Nanobody design against a DUF4873 domain-containing protein

The target is a DUF4873 domain-containing protein from Streptomonospora litoralis.

Target sequence: MSGMGDGEEEYRGPATLVAGGVEASVEAHLAGHFDPLVGAYRWVGRVSPDPAADAAYAAGDTAVVLRTPEGHEGEGRLAEANVWGGYRVVGTGTPPFAVPHVVPGED

Starting nanobody, numbered sequentially along the chain: QVQLQESGGGSVQAGGSLRLSCVASGSTGSIESMDWYRQAPGKQRELVAGINDDGRTIYGDFVKGRFTISRDNAKNTVYLQMDSLKPEDTAVYYCAAELFFSLSDDYRYWGHGTQVTVSS

In silico complex, binder last:
């Protein structure tokens, strides 16, 4: 583990995935950036394999919530699983991790 | 954007060995895994082996015990050691990189492929 984390909009660690109405404990790797074309923050990540995600994805119930231990929550959607069975999660808006605020030319 | 270049393919007799290499270049910091796929004429492309950024590996069922995927300490190169080759391993072998993060919706990149031919 580098332990750096500084200057990066990234989270690695435990999370709660709410999928299909079921809460599951997962490991998550998340990252994001502000998208000026959309005018909103975009975030993406991978969650460790979990039967709740499998069931929700198979049912077409792909809307999820990710919550991290410091209380950050983000709404997202399950996308494809990788070859290890972990699902990609994508979201727009408030991410489930802390984001440093940087506004050019202001403060 | 990632570019992938395979090498090490060739012809070998059954029972022989080959070592494939794949070098990634470009925006490689977002790669979360590198994988080998193969495709024989008239067949679908199938997973041979994969290795993620934590070093965890996975193999297609047909490979069991004969091939080994590994990664250079620099993380830009992966290898596929192929032992006990059989004629049914004849295929074009493709390197793939799975990206964790992409500004486009393209999260997977492919190399050109390298031919492996195993004669009986």
């Amino acid at each position: 583990m580098s332990g750096m984390g500084d200057g990066e909009e990234e989270y690695r660690g435990p999370a709660t995935l709410v999928a299909g109405g079921v809460e599951a404990s997962v490991e998550a790797h998340l990252a994001g950036h502000f998208d000026p074309l959309v005018g909103a923050y975009r975030w993406v990540g991978r969650v460790s394999p979990d039967p709740a995600a499998d069931a929700a994805y198979a049912a077409g119930d792909t809307a999820v919530v990710l919550r991290t231990p410091e209380g950050h929550e983000g709404e997202g959607r399950l996308a494809e699983a990788n070859v290890w069975g972990g699902y990609r999660v994508v979201g727009t808006g408030t991410p489930p991790f802390a984001v440093p605020h940087v506004v050019p030319g202001e403060d | 954007q990632v570019q992938l270049q395979e090498s090490g393919g060739g012809s070998v007799q059954a029972g022989g060995s080959l070592r494939l290499s794949c070098v990634a270049s470009g925006s490689t910091g977002s790669i979360e895994s590198m994988d080998w796929y193969r495709q024989a004429p008239g067949k679908q492309r199938e997973l041979v082996a994969g290795i993620n950024d934590d070093g965890r590996t996975i193999y297609g069922d047909f490979v069991k015990g004969r091939f080994t995927i590994s990664r250079d300490n620099a993380k830009n190169t992966v290898y596929l050691q192929m032992d006990s080759l059989k004629p049914e391993d004849t295929a074009v072998y493709y390197c793939a990189a799975e990206l964790f993060f992409s500004l486009s919706d393209d999260y997977r990149y492919w190399g050109h492929g390298t031919q492996v031919t195993v004669s009986s």

Every structure and effect described here comes from computational prediction, evaluated at the binding interface, and none has been measured.

1. We begin with Glu32Asp, in the binder's CDR1, which is predicted to be severely damaging. Glu32 forms a salt bridge with target Arg46, whereas the aspartate only grazes Arg46 and Asn82. The charge is the same, so the likely problem is reach: the side chain is one methylene shorter. The binder's contacts with target Arg88 also rearrange, and its Arg56 comes off target Trp84. The starting design remains our template, the best design so far.

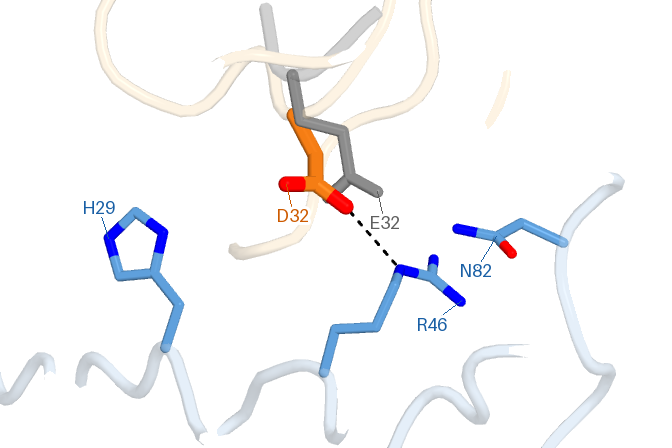
Glu32Asp near target His29, Arg46 and Asn82, with the old side chain in gray, the new one in orange and target residues in blue. Throughout, dashed lines are the polar contacts of just the one model drawn; only those that persist from model to model count as bonds in the text.

2. Glu32Asp/Asp53Lys/Ile58Trp is strongly disfavored by the calculation, which cannot place this variant on the target with any confidence. In the template's CDR2, Asp53 lies at the fringe of target Arg12, and Ile58 rests against target Val83 and Trp84. A lysine could repel the arginine and a tryptophan could crowd that patch, but Glu32Asp is costly enough alone that we cannot convict either.

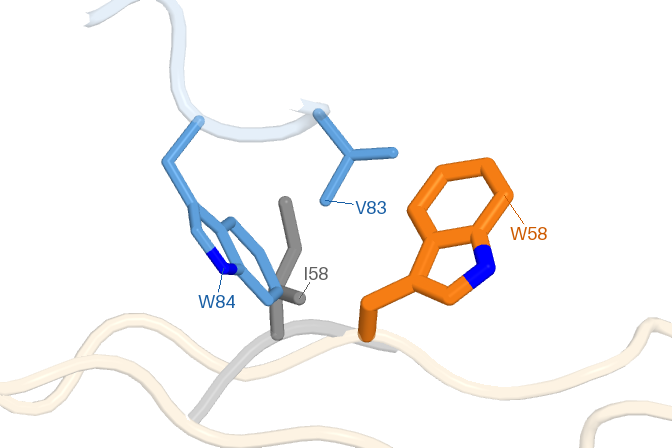
Ile58Trp beside target Val83 and Trp84.

3. Moving to CDR3, we find that Glu98Asp leaves predicted binding essentially unchanged. Glu98 has a mixed environment, forming a salt bridge with target Arg88 while sitting close to the like charge of target Glu80. The aspartate withdraws from both and just brushes target Asn82. Perhaps losing an attraction and a repulsion together comes out even. We keep the template.

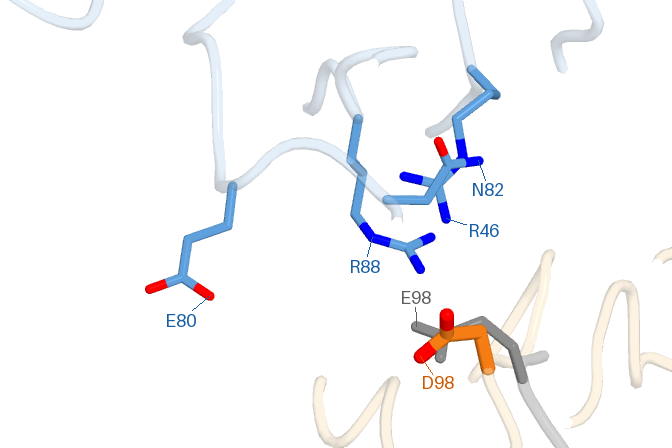
Glu98Asp with target Arg46, Glu80, Asn82 and Arg88.

4. Asp35Val, at the end of CDR1, is predicted to boost binding. The aspartate makes only glancing contact with target Trp84, while the valine packs against target Val83, which the binder's framework Leu47 and CDR2 Ile58 also touch. A small hydrophobic group plausibly suits this nonpolar loop better than a carboxylate, which prefers to stay hydrated. Elsewhere, binder Arg108 gains a salt bridge with target Glu80, while binder Glu98 loses its bridge to target Arg88 and binder Phe101 leaves target Val44. This variant becomes the template.

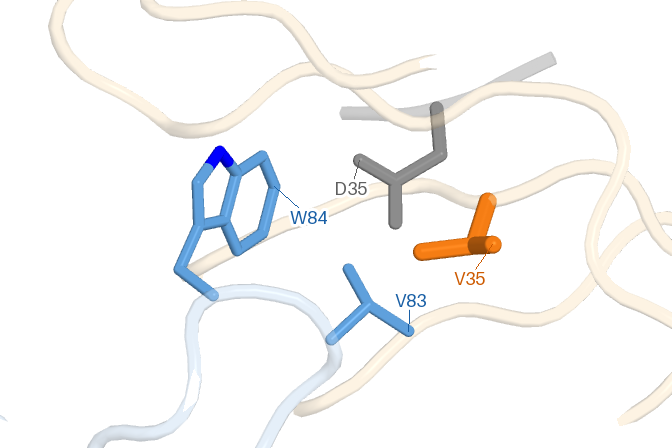
Asp35Val next to target Val83 and Trp84.

5. Ser33Arg/Arg56Met/Tyr107Trp touches all three CDRs, and it is predicted to diminish binding sharply. In the template, Ser33 and Arg56 both lie against target Trp84, and Tyr107 lies against target Arg88. The variant has no reliable binding pose, so we have no new contacts to read. The extra bulk at 33 or 107 may be hard to accommodate, but the mutations cannot be separated, and we discard them.

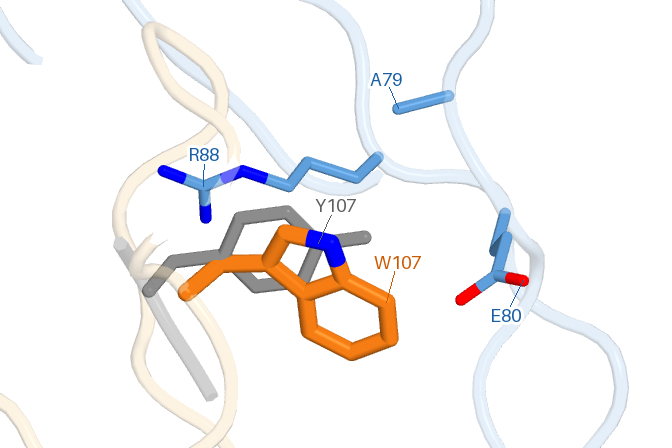
Tyr107Trp near target Ala79, Glu80 and Arg88, with the variant laid onto the template's pose.

6. For Phe100Asp/Leu103Val/Tyr107Asp, all in CDR3, the prediction is again heavily damaging. Phe100 covers a strand surface formed by target His29, Leu30, Ala31 and Gly45. Asp100 keeps only His29 from that set, adding a hydrogen bond to it and a salt bridge to target Arg12. Val103 moves from target His33 to Val44, and Asp107 trades packing on target Arg88 for a salt bridge with Arg46. Meanwhile, binder Glu98 loses the bridge it makes to target Arg46 in this template, and binder Arg108 loses target Glu80. The new ion pairs apparently cannot pay for the lost packing and the displaced ones.

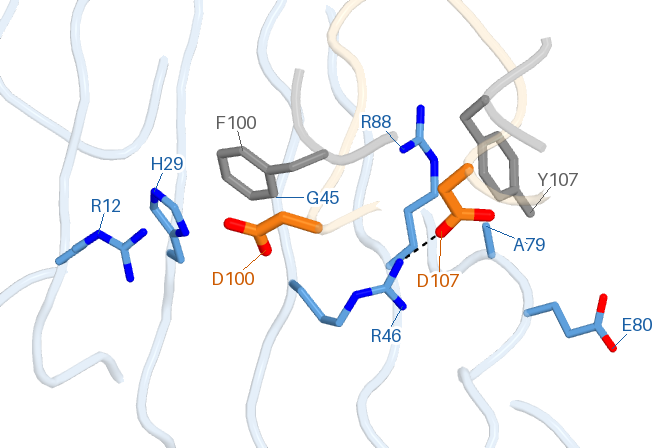
Phe100Asp and Tyr107Asp among target Arg12, His29, Gly45, Arg46, Glu80 and Arg88.

7. The calculation disfavors Glu98Asp/Leu99Pro/Phe100Leu. Asp98 gives up the salt bridge with target Arg46, Pro99 loses the leucine's light touch on target Arg88, and Leu100 holds on to target His29 alone. Binder Phe101 picks up target Leu30. Reduced coverage of the strands could be responsible, as could a proline restricting the CDR3 backbone, and this variant does not distinguish between them.

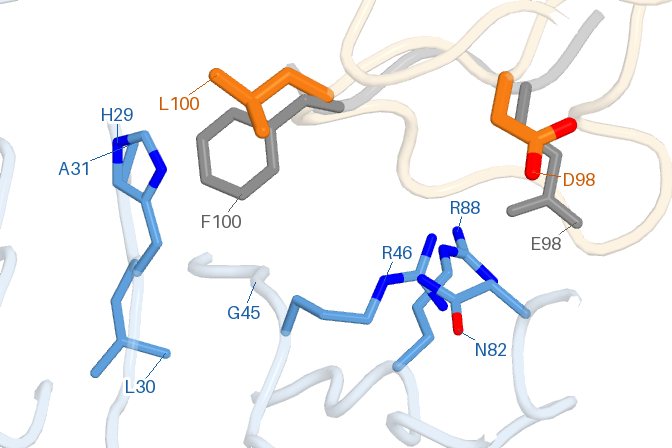
Phe100Leu and Glu98Asp with target His29, Leu30, Ala31, Gly45, Arg46 and Asn82.

8. Ile51Thr/Leu99Phe/Ser102Gln is predicted to be tolerated, with no real gain. Position 51, in CDR2, stays at the margin of target Trp84. In CDR3, Phe99 and Gln102 each form a backbone hydrogen bond with target Arg88, where the old residues had little or no steady contact, and binder Phe100 adds target Val44. Backbone bonds need no particular side chain, so these may reflect a small shift of the loop. The template stays.

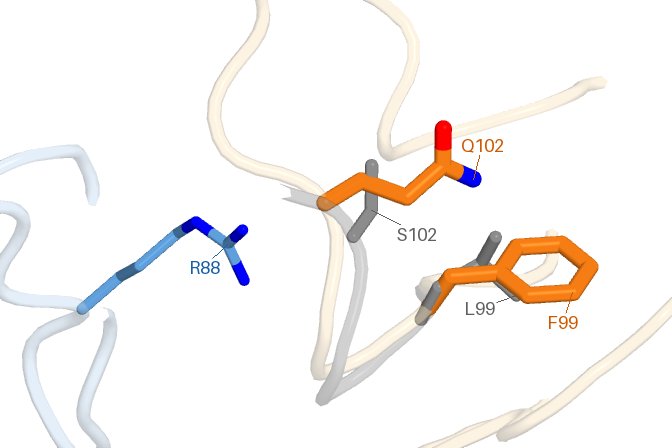
Leu99Phe and Ser102Gln near target Arg88.

9. With Leu99Arg, the calculation is indifferent. Leucine and arginine alike only skim target Arg88. Since a hydrophobic residue can give way to a charged one, we infer that this side chain contributes little to the interface. The mutation is not carried forward.

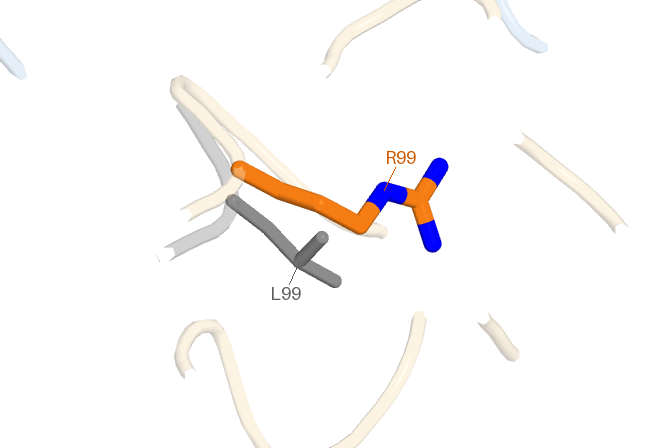
Leu99Arg, with no target residue close enough to be drawn.

10. Next comes Ser33His/Phe100Tyr/Ser102Gln, which is predicted to diminish binding. The new histidine keeps the serine's contact with target Trp84 and adds Asn82. Tyr100 retains target His29 but loses Leu30, Ala31 and Gly45. Gln102 and binder Ser104 make backbone hydrogen bonds with target Arg88, and binder Tyr107 gains a hydrogen bond to target Glu80. Because Ser102Gln appeared in a tolerated variant, suspicion falls on the bulk at 33 or the hydroxyl at 100, though neither is isolated here.

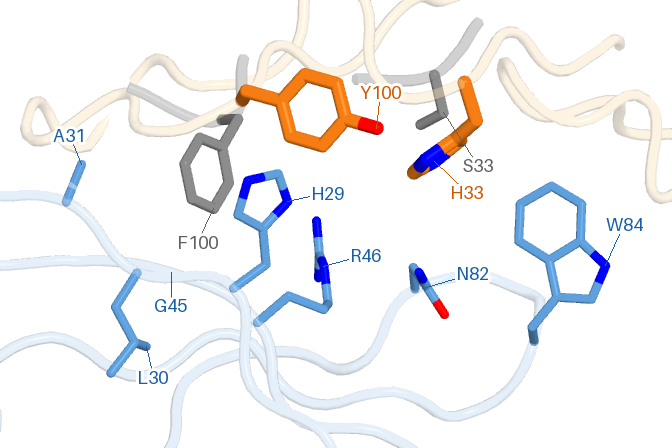
Phe100Tyr and Ser33His with target His29, Leu30, Ala31, Gly45, Asn82 and Trp84.

11. Glu32Tyr is strongly disfavored by the calculation. The tyrosine packs against target Arg46 but cannot form the salt bridge, and a new hydrogen bond from binder Tyr107 to target Glu80 does not compensate. Compare this with Glu32Asp: aspartate has the charge without the reach, and tyrosine has the reach without the charge. The position appears to need both.

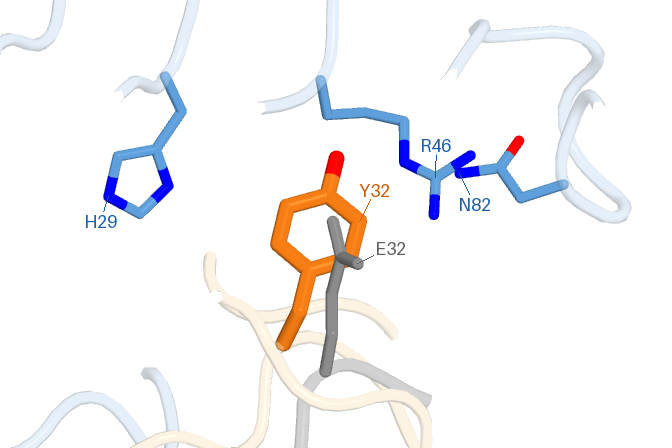
Glu32Tyr near target His29, Arg46 and Asn82.

12. Ile51Tyr/Asn52Asp/Glu98Asp is predicted to be advantageous. Tyr51 remains peripheral to target Trp84, Asp52 packs on that tryptophan as the asparagine did, and Asp98 loses the salt bridge with target Arg46. These contacts do not explain the gain. Glu98Asp alone was neutral in an earlier template, which hints at the CDR2 pair without proving it. All three mutations enter the template.

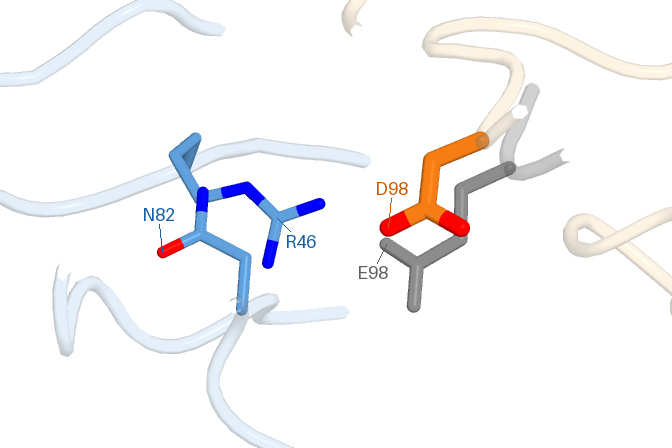
Glu98Asp beside target Arg46 and Asn82.

13. Phe101Thr, in CDR3, is favored by the calculation. The phenylalanine lies across target Ala31, Gly32, His33 and Val44, and the threonine exchanges that packing for a hydrogen bond with target Glu8. Its surroundings change too. Binder Ser102 makes a backbone hydrogen bond to the same Glu8, binder Ser30 bonds to the backbone of target Gly3, and binder Phe100 adds packing on target Arg46. The backbone bonds from binder residues 99 and 100 to target Arg88 disappear. A smaller, polar residue seems to let the binder engage the target's N-terminal loop, and we adopt this variant as the template.

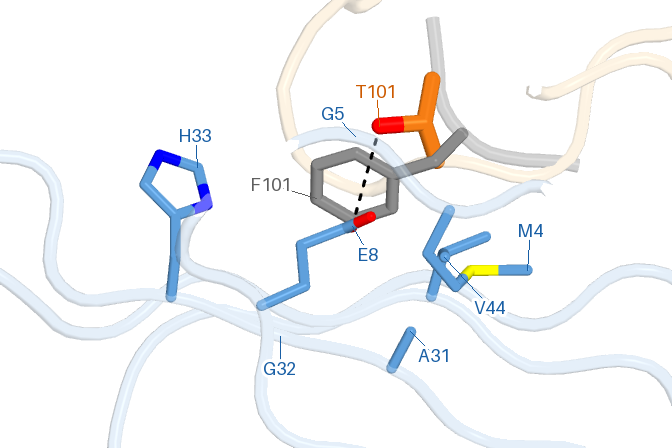
Phe101Thr among target Met4, Gly5, Glu8, Ala31, Gly32, His33 and Val44.

14. Back in CDR1, Ser33Leu is predicted to be damaging. Leucine packs against target Trp84 just as serine does, but the side chain of binder Ser30 loses its hydrogen bond to the backbone of target Gly3. Arginine and histidine at 33 also belonged to disfavored variants, so a reasonable inference is that there is little room here, even for a hydrophobic group. We keep the serine.

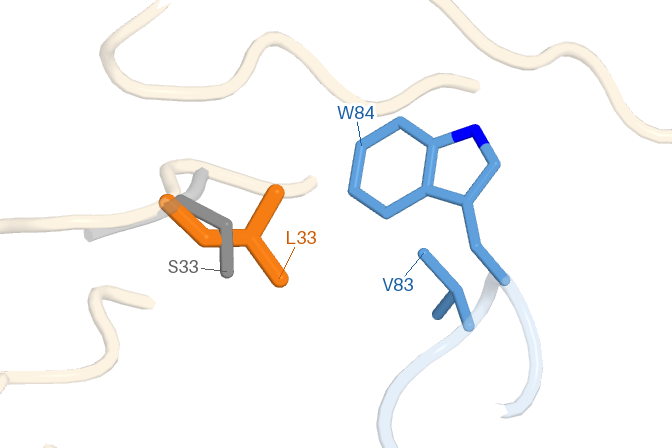
Ser33Leu next to target Val83 and Trp84.

15. Ser30Asp, also in CDR1, makes no appreciable difference to predicted binding. Ser30 bonds to the backbone of target Gly3 through both its hydroxyl and its own backbone. The aspartate loses these bonds and sits near the like charge of target Glu8. That this costs so little suggests the Gly3 contact is dispensable, and so probably does not explain the Ser33Leu penalty. The template is unchanged.

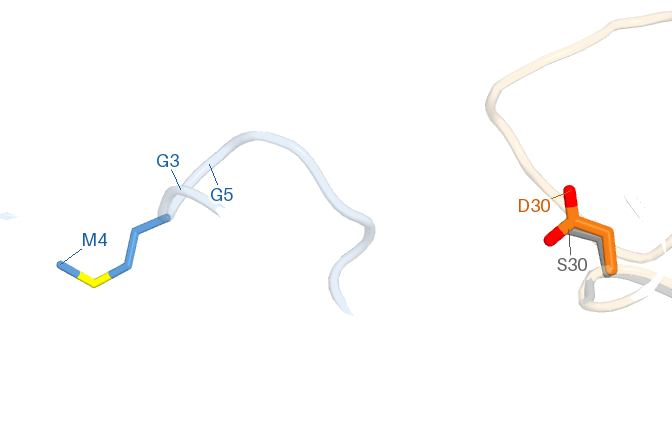
Ser30Asp near target Gly3, Met4 and Gly5.

16. In CDR2, Asp53Asn is predicted to be tolerated. The aspartate is only marginally in contact with target Arg12, and the asparagine has no steady partner. Binder Ser30 again loses its hydroxyl bond to target Gly3. The negative charge at 53 seems to add little, but removing it brings no benefit, so we retain it.

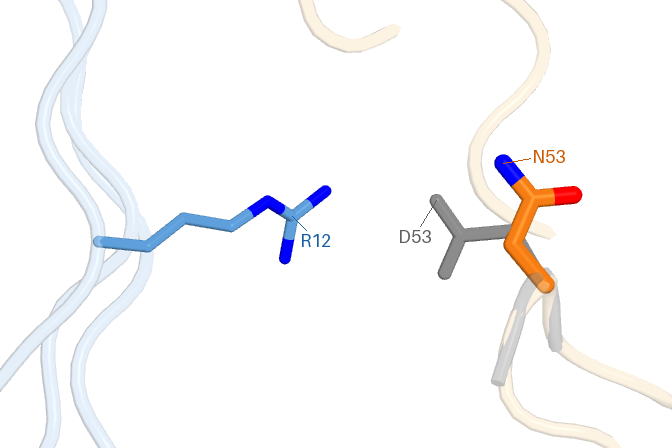
Asp53Asn near target Arg12.

17. Phe100Leu, now on its own, comes out level with the template in the calculation. The phenylalanine spans target Met4, His29, Leu30, Ala31, Val44, Gly45 and Arg46, while the leucine keeps His29, Val44 and Gly45. Binder Val35 gains packing on target Trp84 and binder Asp54 gains a salt bridge with target Arg12, which may offset this and other losses, including the bridge from binder Arg108 to target Glu80. An aromatic ring is therefore not essential in this template. The earlier penalty for Glu98Asp/Leu99Pro/Phe100Leu may owe more to the proline or to the different context. We keep Phe100.

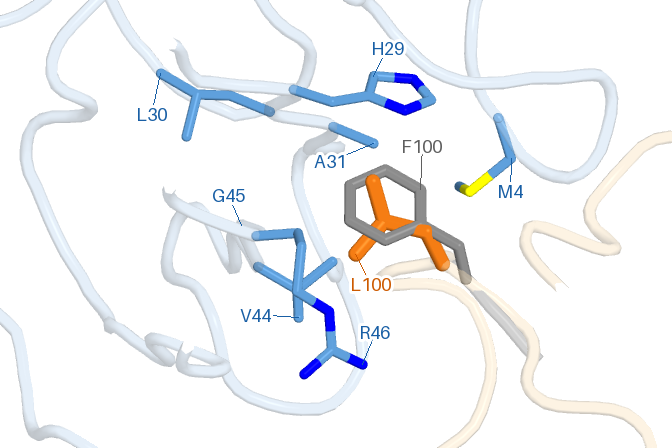
Phe100Leu with target Met4, His29, Leu30, Ala31, Val44, Gly45 and Arg46.

The best design overall is variant 13, which carries Asp35Val/Ile51Tyr/Asn52Asp/Glu98Asp/Phe101Thr. It is predicted to bind far better than the starting nanobody, and its interface is modelled with confidence.

Final sequence: QVQLQESGGGSVQAGGSLRLSCVASGSTGSIESMVWYRQAPGKQRELVAGYDDDGRTIYGDFVKGRFTISRDNAKNTVYLQMDSLKPEDTAVYYCAADLFTSLSDDYRYWGHGTQVTVSS

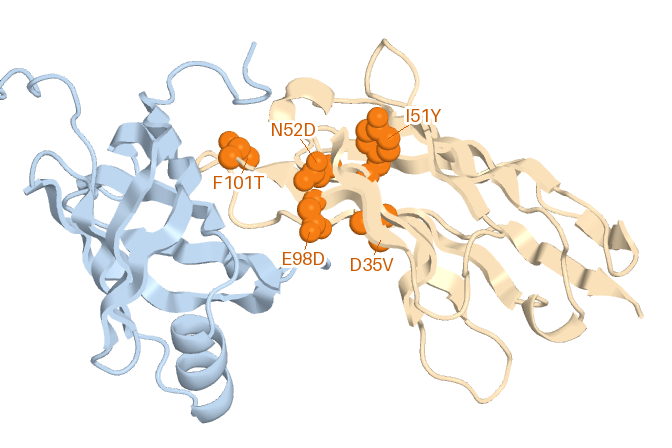
The final complex, with the target in pale blue, the binder in pale orange and side chains that differ from the start as orange spheres.

So what does this target want from a binder? The predictions most clearly favor a glutamate at binder position 32, with the length and charge to pair with target Arg46. Around target Val83 and Trp84, they favor valine at 35 and a small serine at 33, within a patch completed by binder Leu47, Asp52, Arg56 and Ile58.

In CDR3, they favor a nonpolar residue at 100, phenylalanine or leucine, over the target strands at His29, Val44 and Gly45. Next to it they prefer a small hydrogen-bonding residue, threonine at 101, which joins binder Ser102 in engaging target Glu8, while binder Leu103 packs on target Gly5, Glu8 and His33. The model also pairs binder Asp105 with target Arg42, Tyr107 with target Glu80 and Arg88, and Arg108 with target Glu80, although no variant changes these residues individually. Binder positions 30, 53, 98 and 99 each accept a substitution with little predicted effect.

The predictions argue against shortening or neutralizing Glu32 and against enlarging Ser33. With less certainty, because the mutations came in groups, they also argue against proline at 99, polar groups at 100, and giving up hydrophobic packing in CDR3 for additional salt bridges.